# Designing a nanobody against the Sin3 PAH domain

How can one binder cover oily side chains while also satisfying the charges beside them? That is the problem posed by this site on the PAH domain of the transcriptional regulatory protein SIN3 from Saccharomyces cerevisiae, where aromatic and aliphatic residues lie among glutamates and aspartates that are costly to strip of water.

Target sequence: IENNISLNEEVTFFEKAKRYIGNKHLYTEFLKILNLYSQDILDLDDLVEKVDFYLGSNKELFTWFKNFVGYQ

Starting nanobody: QVQLQESGGGLVQPGGSLRLSCAASGFTLRGQSMSWVRQAPGEGREWVSAIKLFSIFLYYADSVKGRFTIARDNVKNTLYLLMDSLKSDDTAVYYCARRERRSRGRPSYYIWGQGTQVTVSS

Co-folded model of the target and the binder:
Amino acid sequence: IENNISLNEEVTFFEKAKRYIGNKHLYTEFLKILNLYSQDILDLDDLVEKVDFYLGSNKELFTWFKNFVGYQ
Amino acid sequence: QVQLQESGGGLVQPGGSLRLSCAASGFTLRGQSMSWVRQAPGEGREWVSAIKLFSIFLYYADSVKGRFTIARDNVKNTLYLLMDSLKSDDTAVYYCARRERRSRGRPSYYIWGQGTQVTVSS
Repeated sequence: IENNISLNEEVTFFEKAKRYIGNKHLYTEFLKILNLYSQDILDLDDLVEKVDFYLGSNKELFTWFKNFVGYQ
Repeated sequence: QVQLQESGGGLVQPGGSLRLSCAASGFTLRGQSMSWVRQAPGEGREWVSAIKLFSIFLYYADSVKGRFTIARDNVKNTLYLLMDSLKSDDTAVYYCARRERRSRGRPSYYIWGQGTQVTVSS
């Protein structure tokens, strides 16, 4: 049986990020950035810098993201 | 003082199921890249499954795809491996591992648990 607790906060984040970014192409590019990090192409500093472009003006979302990935 | 402790292994018949747990202490599993790796007697370590960053990035070795499920519970700070349709070839010590976050100028390395024995035998 699936544990949904961590999925709930992650799903909420992606729902909010999609709504905030708005543009479907930009949201797709945002997801590609996350995937590049998951494939070890980007390091953590690179990830946060690139995500800042999409979420940086939304303090709540960007702060949540940085906390989630453990960025200081 | 970062530690990973696996549990839930045991003896099971072919076709059976087990749920392995990996309790993390000294850090939170939230947002971490975590893996399951196994080692059969006399063999090298074989990668089994991973969650990388977000739970939408799930990966499985071909040998276990469709039979095993990786999951992360941030409330219990525990990583799981749900194993179904077990075969004798799945007999191994199973380890959970954390990849250290990559930062500029820091090499990657893994933190390993002590392992839990899974034996699939009739």

All structures and binding outcomes here come from computation, and none from measurement. Numbering runs sequentially along each chain and follows no antibody scheme.

At the start, the binder's CDR2 loop lies against the target's helices, while arginines from CDR1, CDR3 and the framework meet acidic residues. Each candidate makes replacements in the working design, the best binder so far, and is compared with it.

1. What does K52R+L58I do in CDR2, where Lys52 rests against target Ser38 and Leu58 has no steady target partner? Prediction: binding is about the same, and the working design stays. Arg52 still meets target Ser38 in a shifted pose, suggesting that these conservative replacements preserve the local chemistry.

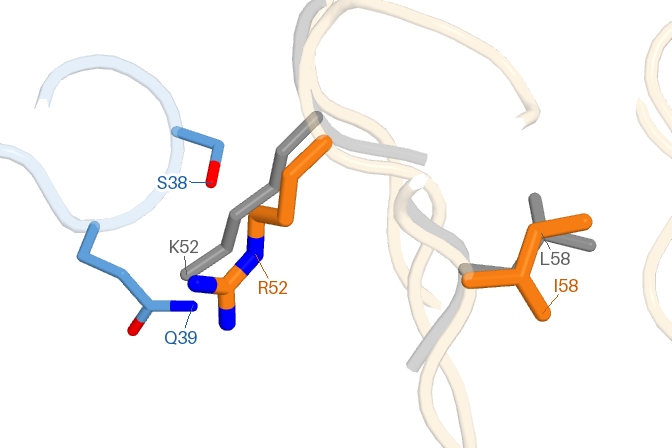
K52R+L58I near target Ser38 and Gln39, with old side chains gray, new ones orange and target residues blue. Here and below, any dashes link polar atoms that lie close in one sampled model; the discussion ignores those that don't recur across predictions.

2. In CDR1, Arg30 forms a salt bridge with target Glu9, hydrogen-bonds to Asn67 and touches Phe68, while binder Phe57 covers target Leu34, Asn35 and Ser38. What follows from R30M+F57I? Prediction: affinity falls steeply, and the pair is dropped. No reliable pose emerges. Losing a charge and an aromatic ring could both matter, but their effects cannot be separated here.

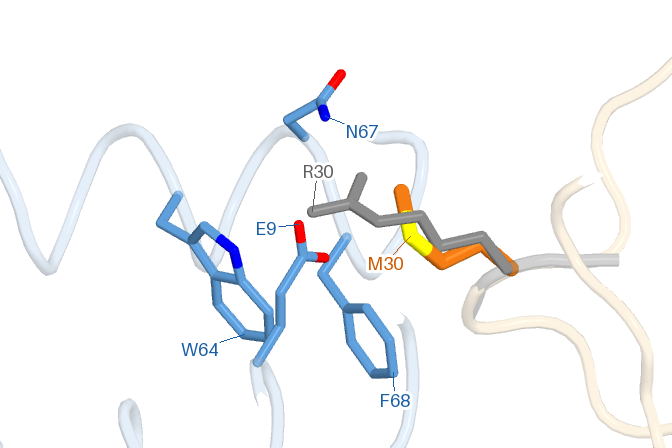
R30M beside target Glu9, Asn67 and Phe68.

3. Ser55 in CDR2 hydrogen-bonds to target Glu10 through both backbone and side chain. How does S55A fare? Prediction: binding is weaker, so serine stays. Alanine keeps only the backbone bond. The missing hydroxyl may contribute, though neighboring binder residues also lose packing.

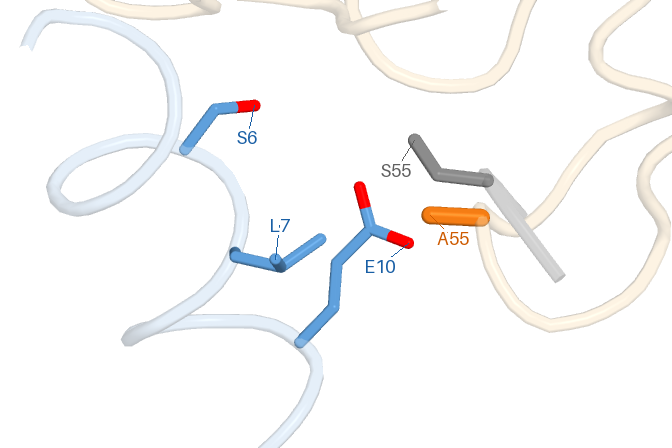
S55A beside target Ser6, Leu7 and Glu10.

4. What about K52H+S103H, given that Lys52 contacts target Ser38 and Ser103, in CDR3, only grazes target Asp43 and Asp45? Prediction: affinity holds level, and neither is adopted. His52 keeps the contact and His103 remains peripheral. Binder Arg99 trades its salt bridge for a bond to the target backbone, so gains and losses may cancel.

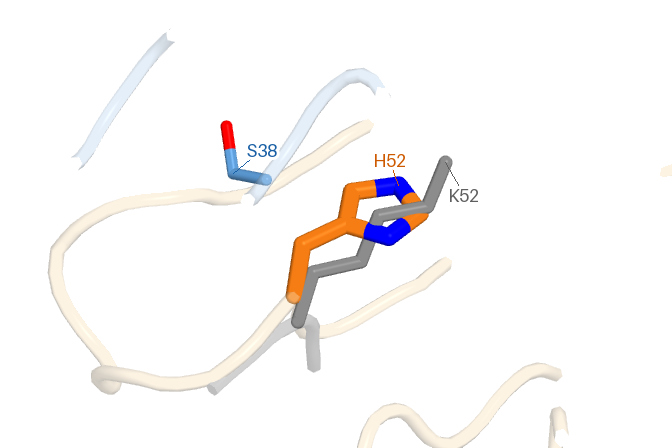
K52H beside target Ser38.

5. Ser55 bonds to target Glu10, and Arg101 in CDR3 brushes target Tyr37, Leu44, Val69 and Gly70. Where does S55Y+R101L lead? Prediction: affinity falls, and both are set aside. Tyr55 keeps the backbone bond and spreads over target Leu7, Glu10, Val11 and Phe14, while Leu101 meets target Tyr37. The pose moves, and the added packing apparently fails to repay the lost contacts.

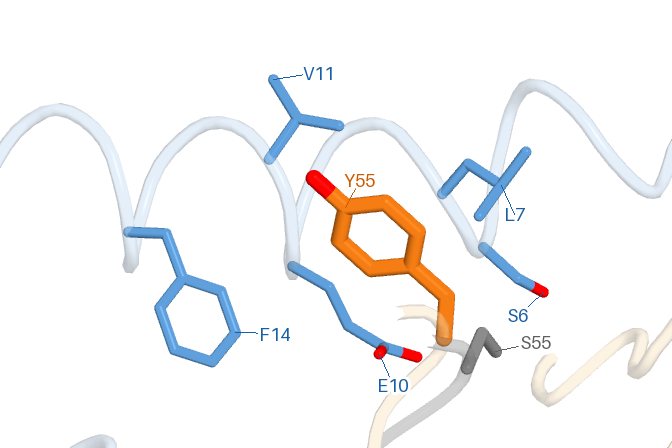
S55Y among target Leu7, Glu10, Val11 and Phe14.

6. What if S55R puts a positive charge where serine's hydroxyl meets target Glu10? Prediction: binding is essentially unchanged, and serine remains. In a shifted pose, Arg55 keeps the backbone bond and lies against that glutamate without forming a salt bridge. Its packing may offset the lost hydroxyl.

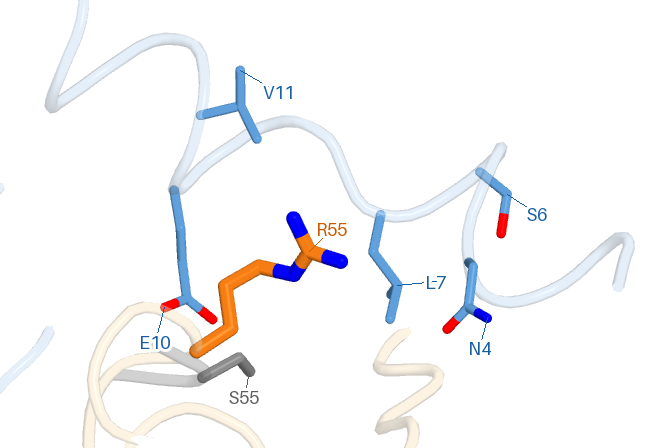
S55R near target Asn4, Leu7 and Glu10.

7. How does S55R+E100V compare, altering the same partner of target Glu10 along with a CDR3 glutamate that has no lasting target contact? Prediction: affinity is about the same, and neither is kept. Arg55 behaves as before, and Val100 stays unengaged. Binder Arg101 gains a salt bridge to target Asp40 as the pose shifts, perhaps balancing lost CDR2 packing.

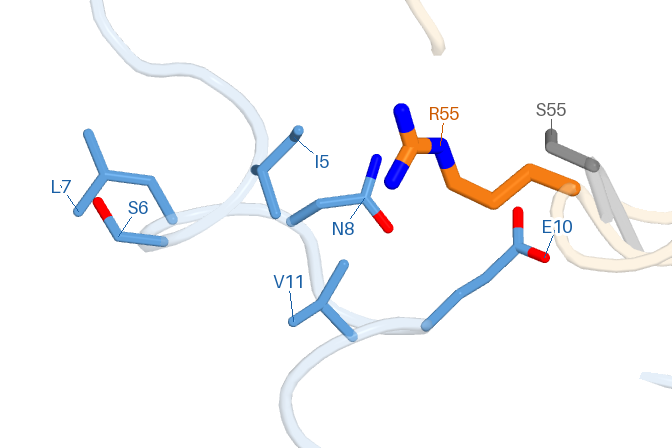
S55R near target Ile5, Asn8 and Glu10.

8. What does R30I alone do at the position that engages target Glu9, Asn67 and Phe68? Prediction: binding weakens, so arginine stays. Ile30 still touches target Phe68, but the salt bridge and hydrogen bond vanish and the pose moves. This suggests that arginine's charged tip supplies something packing alone cannot.

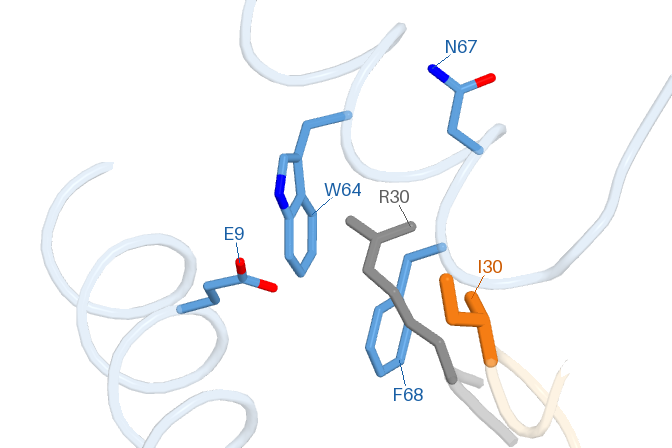
R30I beside target Glu9, Asn67 and Phe68.

9. Arg101 skims target Tyr37, Leu44, Val69 and Gly70, and binder Ser103 skims target Asp43 and Asp45. What comes of R101H+S103T? Prediction: affinity rises, and both enter the working design. His101 packs against target Tyr37 and Leu44 and hydrogen-bonds to Tyr37 and the Val69 backbone, while Thr103 stays marginal. The compact polar ring plausibly fits better, although neither replacement is tested alone.

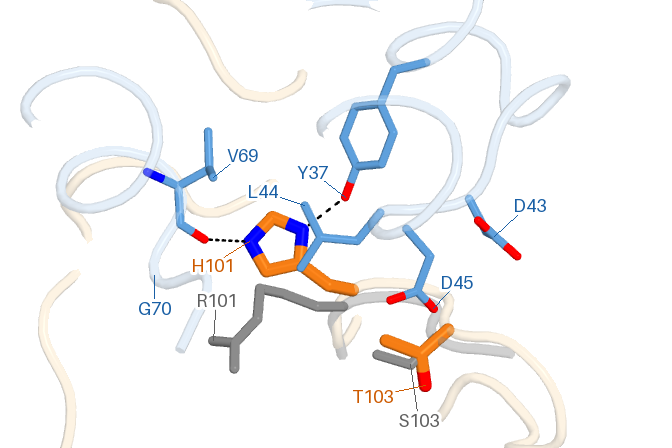
R101H+S103T near target Tyr37, Asp43, Leu44 and Val69.

10. Leu53 in CDR2 touches target Tyr37 and Val69. Arg102 in CDR3 lies against target Asp40 and Asp43 and bonds to the backbones of Leu42 and Leu44. What does L53W+R102F bring? Prediction: binding is slightly stronger, and both carry forward. Trp53 additionally reaches target Leu34, Ser38, Leu47 and Phe65. Phe102 covers target Asp40, Leu42 and Asp43, keeping the Leu44 bond but losing the Leu42 one. Broader packing may explain the small joint gain.

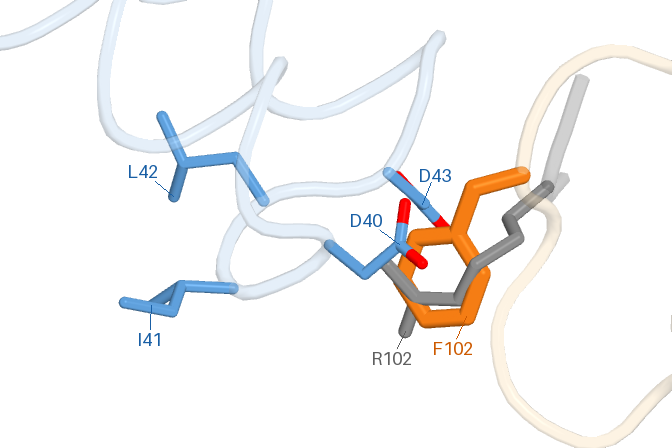
R102F beside the target loop from Asp40 to Asp43.

11. Ser55 now touches target Leu7 as well as bonding to Glu10. What happens with S55G? Prediction: binding is far weaker, and glycine is rejected. Of those contacts only the backbone bond survives, and binder His101 also loses its hydrogen bonds. Glycine's flexibility may loosen CDR2 and disturb the wider interface.

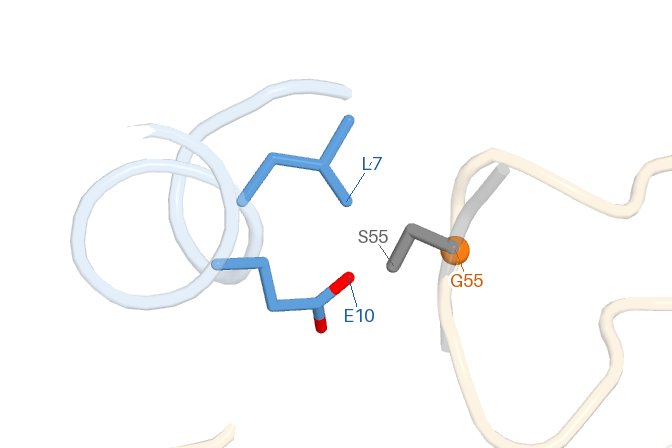
S55G beside target Leu7 and Glu10.

12. What of F102R+Y110I in CDR3, where Phe102 covers the target's Asp40 loop and bonds to the Leu44 backbone, and binder Tyr110 has no regular target contact? Prediction: affinity hardly moves, and the working design stands. Arg102 merely grazes target Asp43 in a shifted pose. New contacts elsewhere, including framework packing against target Ile1, may compensate.

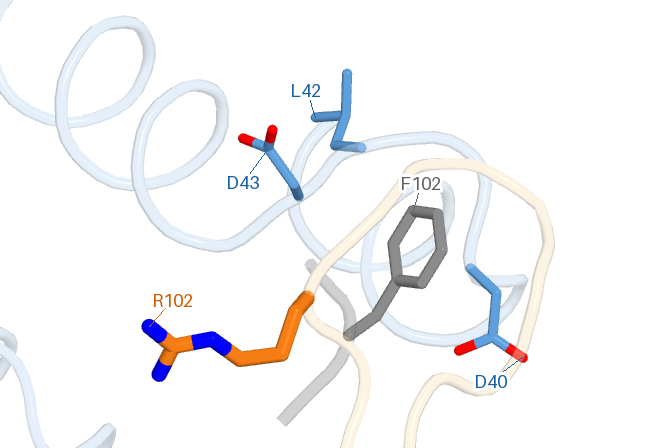
F102R near target Asp40, Leu42 and Asp43.

13. Trp53 spans the target patch around Tyr37 and Phe65, and binder Ser55 meets target Leu7 and Glu10. How does W53G+S55I turn out? Prediction: binding is much the same, and the pair is not retained. Gly53 makes almost no contact, while Ile55 keeps the backbone bond and rests against target Asn8 and Glu10. The contacts do not readily explain why losing so large a ring is tolerated.

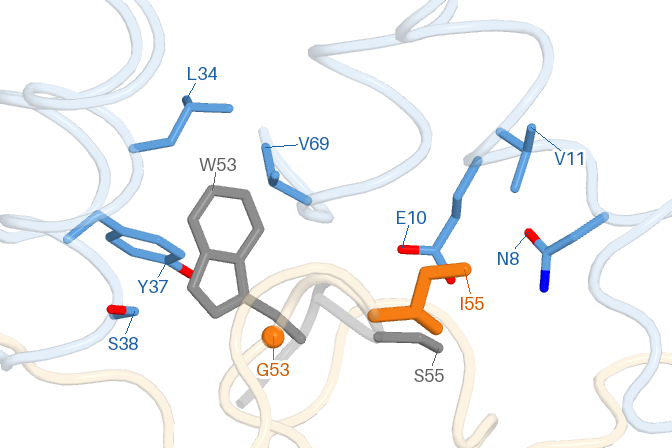
W53G+S55I near target Asn8, Glu10, Leu34 and Tyr37.

14. Gly31 in CDR1 lightly touches target Phe68, as binder Thr103 does target Asp43. What is the effect of G31L+T103N? Prediction: affinity falls sharply, and both are discarded. There is no dependable pose to inspect. Leucine might crowd or strain CDR1, but that is conjecture.

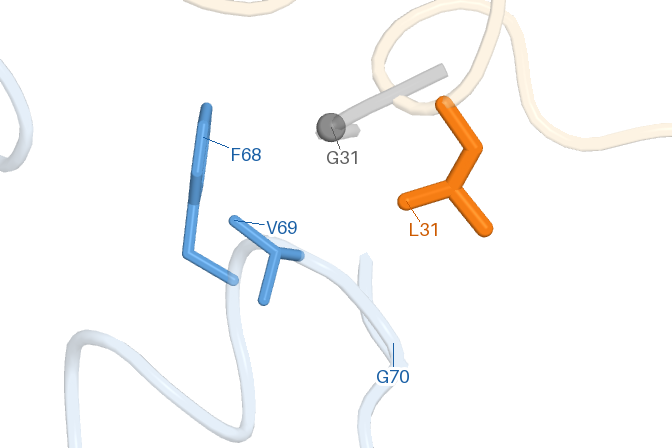
G31L near target Phe68, Val69 and Gly70.

15. What does W53Y do, where tryptophan contacts target Leu34, Tyr37, Ser38, Leu47, Phe65 and Val69? Prediction: binding is stronger, and Tyr53 joins the working design. It packs more narrowly, against target Tyr37 and Ser38, but adds a hydrogen bond to Asp40. A ring tipped with a hydroxyl seems to suit this border between oily and acidic surfaces.

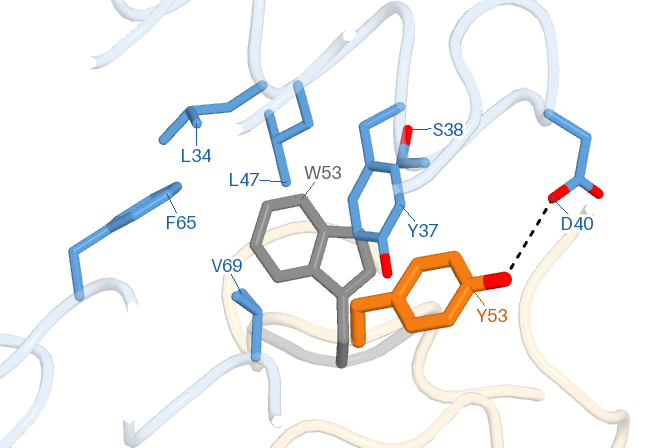
W53Y among target Tyr37, Ser38, Asp40 and Phe65.

16. With Ser55 bonded to target Glu10, and Phe102 against target Asp40, Leu42 and Asp43, how does S55A+F102R fare? Prediction: affinity is roughly unchanged, and neither is taken up. Ala55 retains just the backbone bond, and Arg102 scarcely reaches target Asp43. Since S55A alone is unfavorable in the starting design, the hydroxyl's value appears to depend on context.

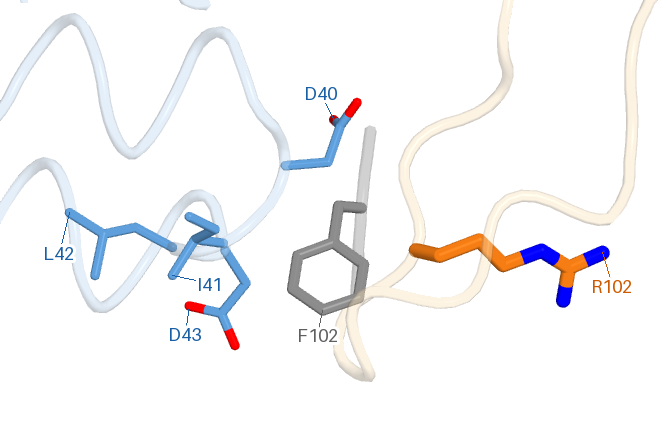
F102R beside target Asp40, Ile41, Leu42 and Asp43.

17. Arg30 engages target Glu9, Asn67 and Phe68, while Phe54 in CDR2 sits among target Phe14, Phe65, Phe68 and Val69. What results from R30V+F54K? Prediction: binding is much weaker, and the working design is kept. No trustworthy pose is found. Removing a salt bridge and placing a charge in an oily pocket are both likely costs, in unknown proportions.

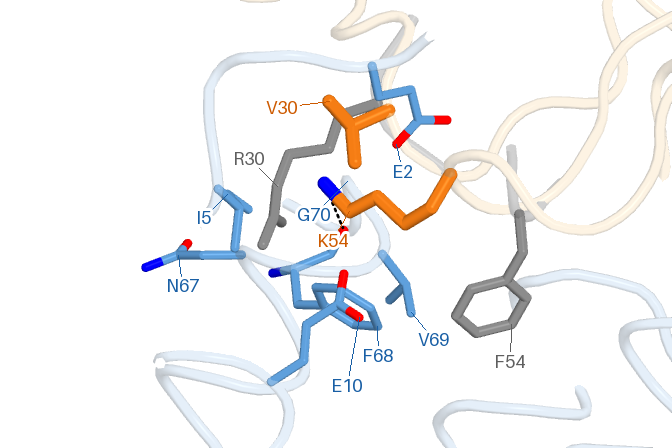
R30V+F54K, with the old binder laid onto the new pose, near target Glu10, Asn67, Phe68 and Val69.

18. Tyr53 meets target Tyr37, Ser38 and Asp40, while binder His101 now only brushes target Tyr37. What does restoring the starting residues with Y53L+H101R do? Prediction: affinity falls a long way, so neither is restored. Leu53 touches target Tyr37, Phe68 and Val69, and Arg101 bonds to target Tyr37 and the Val69 backbone. Losing the tyrosine's hydrogen bond and some packing by binder Phe102 may outweigh the new contacts.

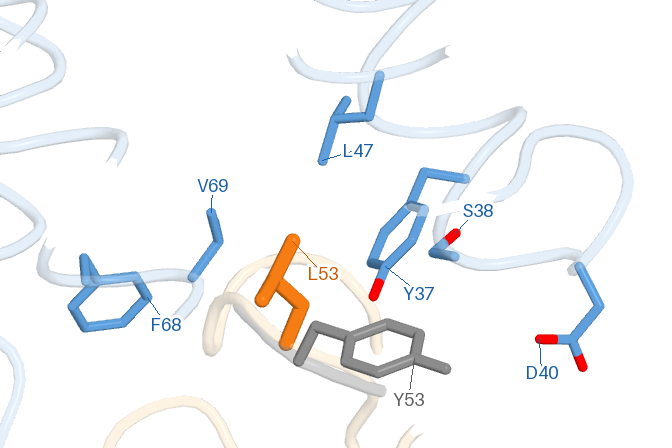
Y53L among target Tyr37, Asp40, Phe68 and Val69.

The best design overall carries L53Y+R101H+R102F+S103T relative to the start. Its predicted binding is far stronger, and its interface is modelled with confidence.

Final nanobody: QVQLQESGGGLVQPGGSLRLSCAASGFTLRGQSMSWVRQAPGEGREWVSAIKYFSIFLYYADSVKGRFTIARDNVKNTLYLLMDSLKSDDTAVYYCARREHFTRGRPSYYIWGQGTQVTVSS

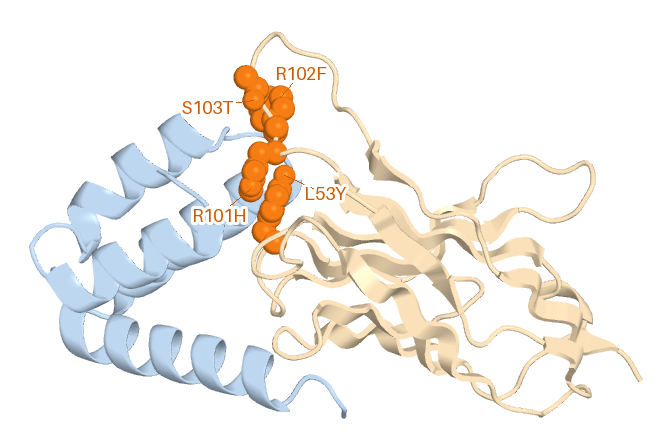
The whole final complex, with the target pale blue, the binder pale orange and side chains that differ from the start as orange spheres.

So what does this target want? The predictions favor an oily center with polar partners around it. Binder Phe54 occupies the target's aromatic pocket, supported by binder Ile56 and Phe57, though none is tested alone. At binder position 53, tyrosine is preferred, combining packing with a bond to target Asp40. Arginine is favored at position 30, facing target Glu9, and the untested binder residues Arg72, Arg99 and Arg104 pair with target Glu10, Asp40 and Asp46, respectively.

Nothing tried improves on binder Ser55, although some alternatives are tolerated. In CDR3, His101 and Thr103 are favored as a pair despite little contact in the final model, while the case for Phe102 is less clear. The predictions argue against glycine at 55, aliphatic residues at 30 and undoing Tyr53 and His101 together. From paired replacements only, they also suggest caution with charge at 54 and bulk at 31.